Q: The target is molybdenum cofactor biosynthesis protein B from Coprothermobacter.

Target sequence: MSKLTPVITCSILICSDRCFRGEREDKTGPVLKETLERLGYHVHDVKVVPDELDVIVDQLKEWVRLGMDLIITSGGTGVGPRDVTPEATIKVIEREIPGMSFAALMLSLQKTPHAVLSRAKAGVAGTTLIINLPGSTKGAQEIIEYLDPALKHAVPIIHGEVIE

Starting minibinder: HLSLEQEAALDYAALLKGLLWGDDDPSDATLEASVALADAMDAAGGRRNYSPEERERRRAVREEVDERFRELRDRGEATEEGVDRLMEEYAQ

Structure prediction before any mutation:
Amino acid sequence: MSKLTPVITCSILICSDRCFRGEREDKTGPVLKETLERLGYHVHDVKVVPDELDVIVDQLKEWVRLGMDLIITSGGTGVGPRDVTPEATIKVIEREIPGMSFAALMLSLQKTPHAVLSRAKAGVAGTTLIINLPGSTKGAQEIIEYLDPALKHAVPIIHGEVIE
Amino acid sequence: HLSLEQEAALDYAALLKGLLWGDDDPSDATLEASVALADAMDAAGGRRNYSPEERERRRAVREEVDERFRELRDRGEATEEGVDRLMEEYAQ
Repeated sequence: MSKLTPVITCSILICSDRCFRGEREDKTGPVLKETLERLGYHVHDVKVVPDELDVIVDQLKEWVRLGMDLIITSGGTGVGPRDVTPEATIKVIEREIPGMSFAALMLSLQKTPHAVLSRAKAGVAGTTLIINLPGSTKGAQEIIEYLDPALKHAVPIIHGEVIE
Repeated sequence: HLSLEQEAALDYAALLKGLLWGDDDPSDATLEASVALADAMDAAGGRRNYSPEERERRRAVREEVDERFRELRDRGEATEEGVDRLMEEYAQ
């Protein structure tokens, strides 16, 4: 019996003005990296960027060009004037996957009524899956752990593989 | 049993802990939205239908707790434990 279980290669983008400027330590990037590695992903890169549309778009496009299977973003999905990660994501993806965002929102609403203000997106650019997560370490970690089986199912399908 | 003020403080503390689950470095704009959300929940009949006077008393307590929370955040102590320590003052 032959099994093909390719390792999912992913990168993590932390969208935070304060972390970028060194005014706050990024604890979310390291925790997400450790969590994804424990779940069997290969983490290619972790970067911190400011909450700026063109900077986020350029980084997402670079990782899509490099062939990442998965890009995880954290931060910038609220209703504040500097929250632009969903808009950056929409500029990069070709097809939206609203069901993945809705699943994350359903979990988040069980934790906090503030989740009604989330504008998080998920979608596909080429063969890369991009998912927006909350800026908090706990929220981002819990959502990724919840979505893990769905991510592992979706990536082969996005590559055009037949899943039994 | 809880006074109106203790009830308001604990209700807002619970809302803040929920906020921290999704946003552990909340901006001033986020906290303004949190206070407005709490005000809206009271107007919609929160724990019970509060009178206009009761809502105003509860609002005053929320603003006090929010101000104290902003001080915690500015010191890097915006955590569930920090909120719990803050609430010790309302346990009387």

A: Every structure and every effect on binding here is a computational prediction, not a measurement.

Q: With the starting binder as the template, what does L15Y+D24S do?

A: It is expected to reduce affinity. In the template, L15 rests against target P113 and H114, while D24 forms a salt bridge with target R24. Serine cannot supply that charge, but the variant has no reliable bound model, so the cause is uncertain.

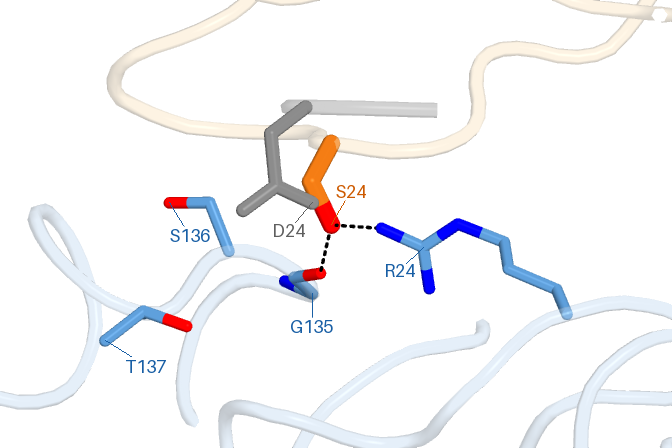
D24S near target R24, S136 and T137, with the old side chain gray, the new one orange and target residues blue. Throughout, dashed lines are the polar contacts of just the one model drawn; the text counts only contacts that most of the models share.

Q: What about L15S+V61R?

A: Predicted affinity is essentially unchanged, and the template stays. The small S15 only grazes target H114, and binder S34 and L37 stop packing against that histidine. Position 61, on the binder's third helix, makes no lasting target contact with either side chain.

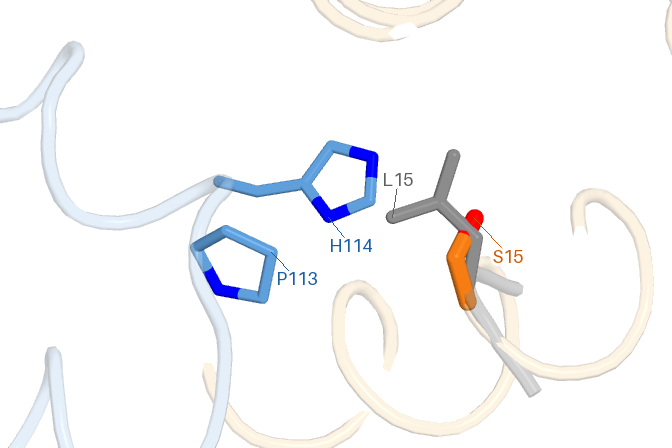
L15S beside target P113 and H114.

Q: How does D24T+S34V fare?

A: A large drop in affinity is expected. Threonine lacks the charge that pairs with target R24, and valine lacks the hydroxyl that lets S34, on the binder's second helix, hydrogen-bond to target H114. Either could matter, though the variant cannot be placed with confidence.

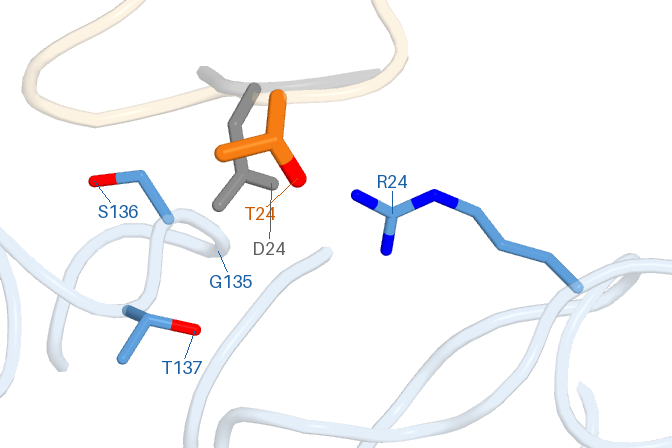
D24T overlaid on the template's pose, near target R24, S136 and T137.

Q: And L15S+G18W+D25Y?

A: This variant is expected to reduce affinity sharply. In the template, the G18 backbone hydrogen-bonds to target T112, and D25 forms salt bridges with target R18 and R24. Tryptophan may crowd the first site and tyrosine removes the charge at the second, but no dependable pose confirms either explanation.

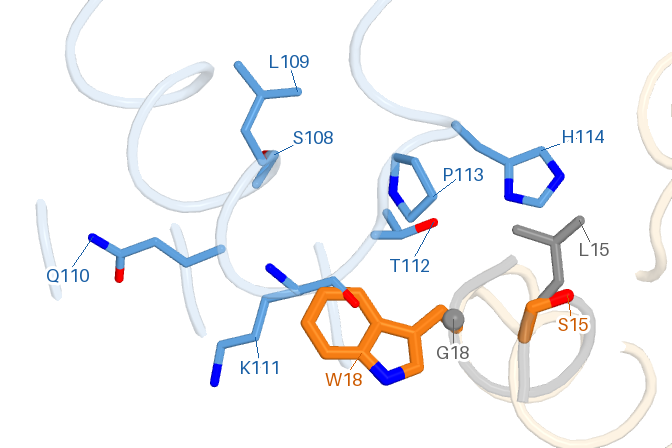
G18W+L15S overlaid on the template's pose, along target S108 to H114.

Q: What happens with L4F+L15F?

A: The pair is expected to enhance affinity greatly and becomes the template. F15 still lies against target P113 and H114, whose rings plausibly suit an aromatic partner. Binder L19 gains a backbone hydrogen bond to target H114, and binder W21 and L37 reach target T112 and V116 respectively, though binder S34 loses its packing. F4 has no stable target contact, but the two substitutions' effects cannot be separated.

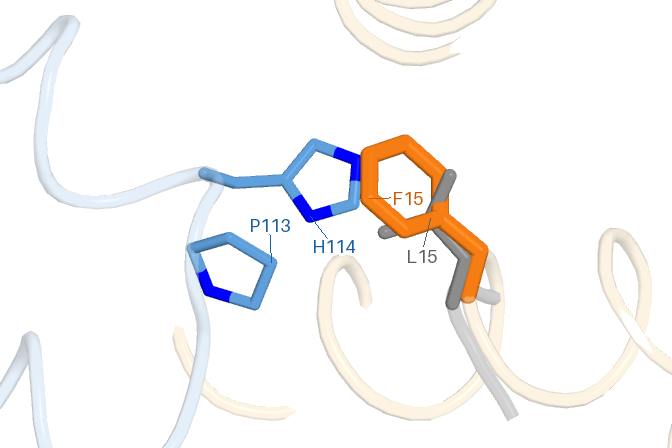
L15F beside target P113 and H114.

Q: From there, what does F15L+L37W do?

A: Affinity is predicted to fall. L15 touches the same residues as F15, but position 37 trades target H114 and V116 for P113. Binder L19 and G22 each lose a backbone hydrogen bond, suggesting that the first helix sits less well.

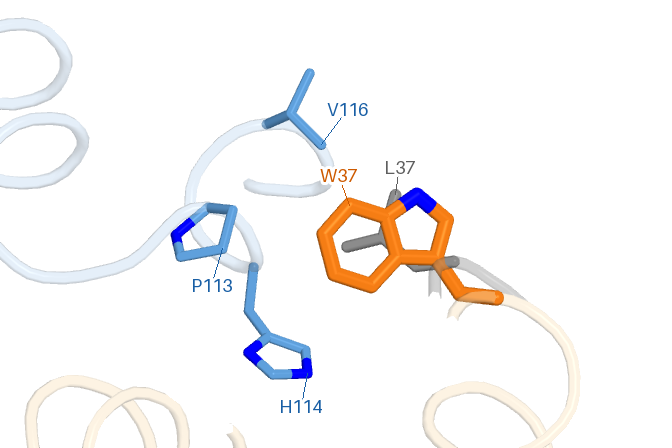
L37W near target P113, H114 and V116.

Q: What about L20P+A29V?

A: It is expected to reduce affinity greatly. Binder L20 only brushes target S136, as A29 does target G80 and P81, so these contacts explain little, and the variant's placement is uncertain. Proline may distort the helix just before W21, the binder residue that nestles among target S108, K111, K138, G139, E142 and I143.

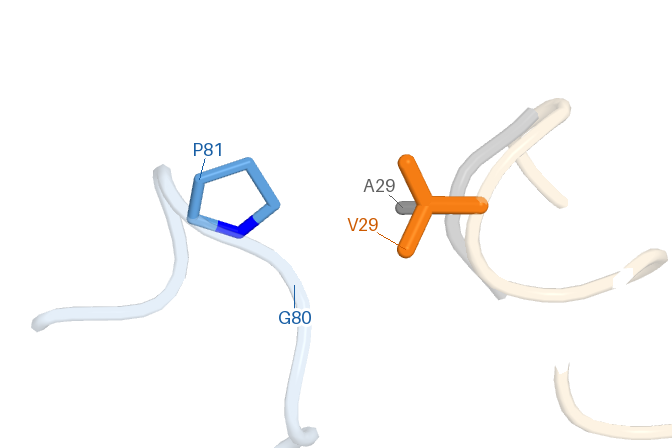
A29V overlaid on the template's pose, near target G80 and P81.

Q: How does K17A+G18S+G22W compare?

A: It is expected to enhance affinity, and all three substitutions enter the template. Where G22 offered only backbone hydrogen bonds, W22 lays a broad ring against target A115, L117, S118 and P134, probably filling unused space. S18 adds a hydrogen bond and packing with target T112, while position 17 makes no persistent contact either way. Binder L19 loses its backbone bond to target H114, and W21 its contact with target T112.

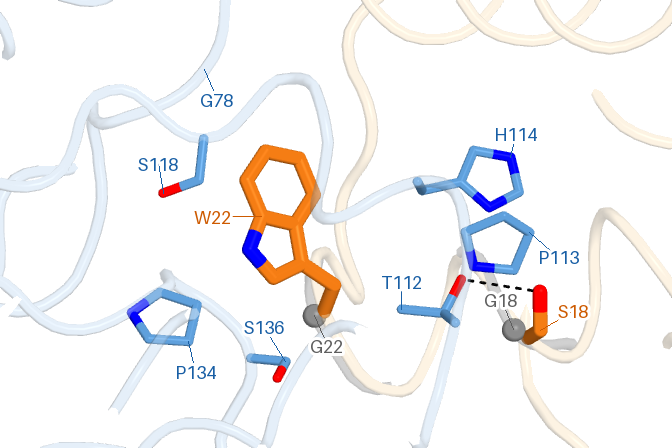
G22W+G18S among target residues including T112, S118, P134 and S136.

Q: And L19R+D25G+L37P?

A: Much weaker binding is predicted, with no trustworthy pose. Both leucines lay against target H114, and D25 paired with target R18 and R24. Adding positive charge while removing an acid may be unfavorable near those arginines, and proline could disrupt the binder's second helix.

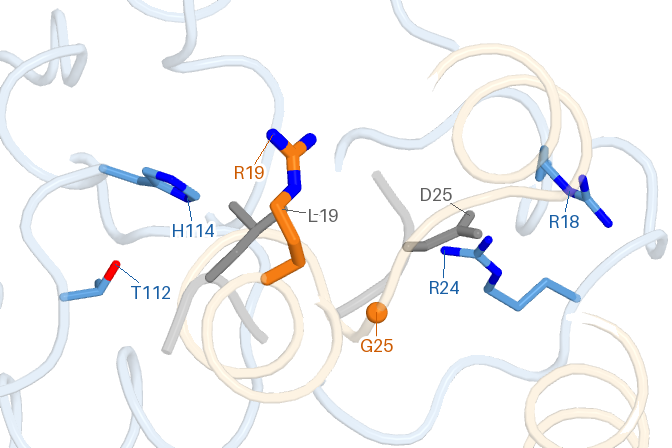
D25G+L19R with target R18, R24, T112 and H114.

Q: What comes of S18W+W22Y+L37W?

A: The combination is expected to reduce affinity markedly. W18 loses serine's side-chain bond to target T112, and both W18 and W37 now press on target P113, while binder F15 loses that contact. Y22 gains a hydrogen bond to target S118, but binder S34 loses its bond to target H114. Crowding around the proline is one plausible cause.

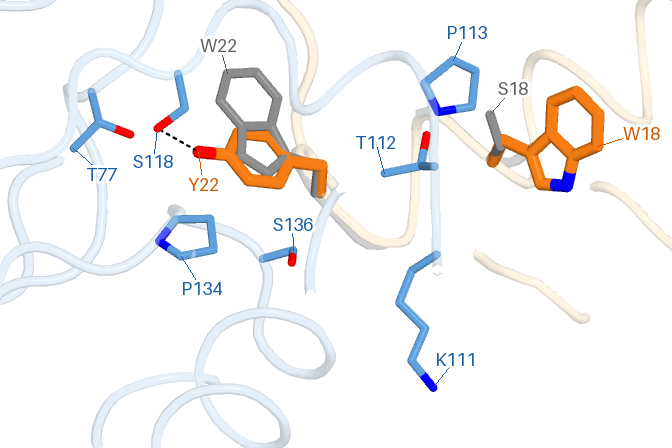
W22Y+S18W near target T112, P113, S118 and P134.

Q: What does A17K+S18G do?

A: Restoring these two starting residues is expected to enhance affinity, giving a new template. G18 keeps just the backbone bond to target T112, and K17 has no steady partner on the target. Binder L19 and D24 gain backbone bonds to target H114 and G135 respectively, and binder A33 meets target L117, though W22 loses backbone bonding to target S136. Glycine may let the helix settle better. This variant differs from the L4F+L15F template only by G22W, which isolates that tryptophan as a predicted gain.

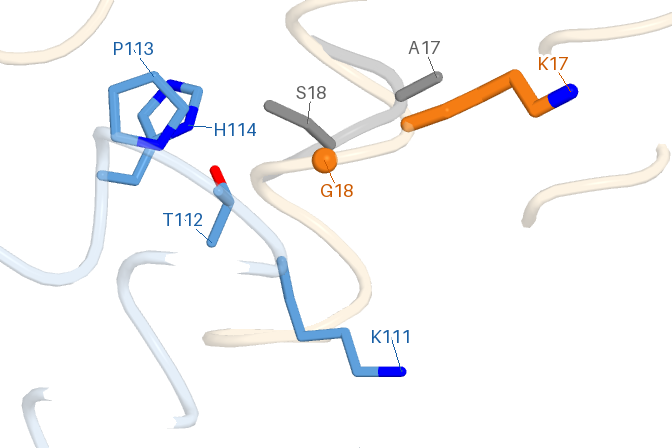
S18G+A17K with target K111, T112, P113 and H114.

Q: What about F15A+W22I?

A: A steep loss of affinity is expected. A15 gives up target P113 and scarcely reaches H114. I22 keeps target A115 and P134 and adds T112 and G135, but loses G78, L117 and S118. The smaller side chains probably cover these surfaces less well than the rings do.

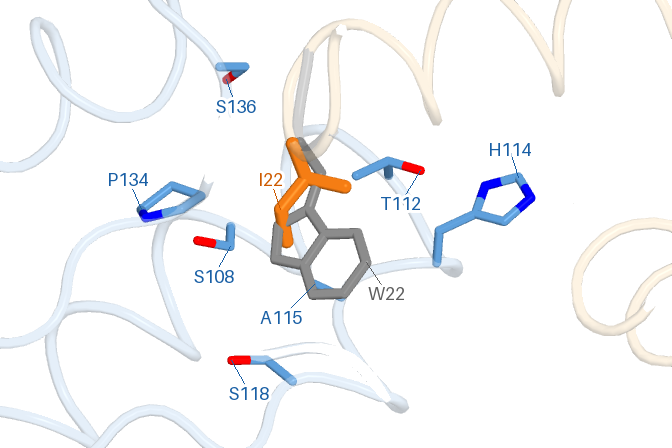
W22I near target T112, A115, S118 and P134.

Q: How does G18S+L37E fare?

A: It is expected to reduce affinity strongly. S18 adds hydrogen bonds to target T112 and H114, but binder L19 and D24 lose their recently gained backbone bonds. E37 only skims target P113, H114 and V116, where leucine packed. A carboxylate probably suits that largely nonpolar patch poorly, although serine may share the cost.

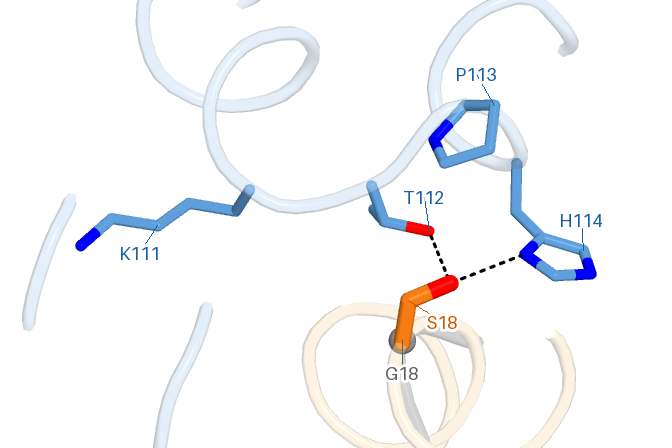
G18S beside target K111, T112, P113 and H114.

Q: And F15Q+L19N+W22Y?

A: Predicted affinity falls a long way. Q15 no longer holds target P113 and H114. N19 stays against target H114 and bonds to T112, while binder G18 loses its bond there. Y22 bonds to target S118 but gives up G78 and L117. The new polar contacts apparently cannot replace the lost packing and backbone bonds.

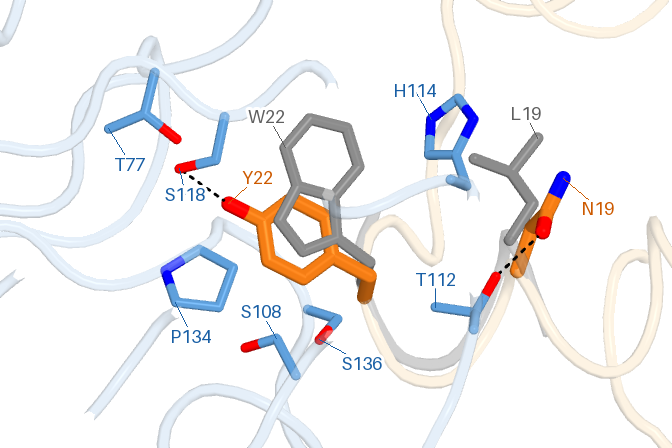
W22Y+L19N near target T112, H114, S118 and P134.

Q: What does F4S+S34A do?

A: It is expected to reduce affinity greatly. Alanine lacks the hydroxyl that bonds to target H114, and binder L19 loses its backbone bond and L37 its packing with the same histidine. That suggests S34 supports a shared network. Position 4 has no stable target contact in either form, but an indirect role remains possible.

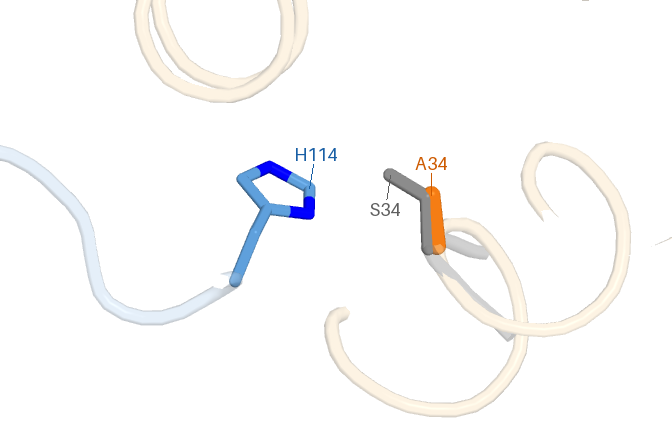
S34A beside target H114.

Q: Which design comes out best overall?

A: It is the template carrying L4F+L15F+G22W, which has a confidently modelled interface and is expected to bind far more strongly than the start.

Final sequence: HLSFEQEAALDYAAFLKGLLWWDDDPSDATLEASVALADAMDAAGGRRNYSPEERERRRAVREEVDERFRELRDRGEATEEGVDRLMEEYAQ

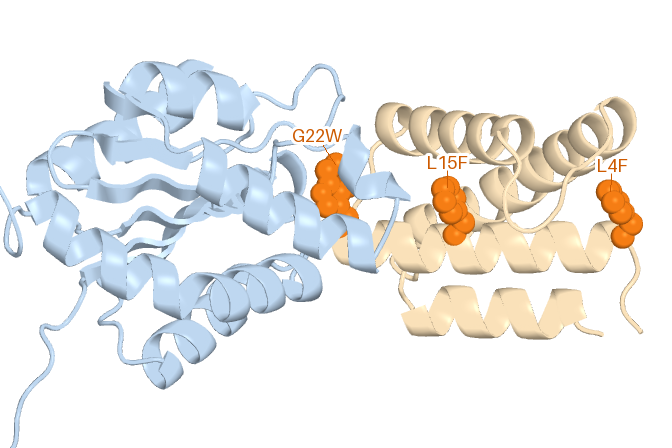
The whole final complex, with the target pale blue, the binder pale orange and side chains that differ from the start as orange spheres.

Q: So what does this target want from a binder?

A: The predictions favor large aromatic side chains on the binder's first helix: F15 against target P113 and H114, and W22 against target G78, A115, L117, S118 and P134. Binder W21 also makes broad contact, though no variant tests it. Around target H114, they favor leucines at binder positions 19 and 37, a small hydrogen-bonding serine at 34, and glycine at 18. In the binder's loop, acidic D24 and D25 complement the target's arginines. Binder F4 is worth keeping, although contacts do not explain its role.

The predictions disfavor variants that put proline in these helices, remove the loop's acids, add bulk at 18 or 37, place charge at 19 or 37, or shrink F15 and W22. Because those substitutions come in combinations, each individual warning is an inference.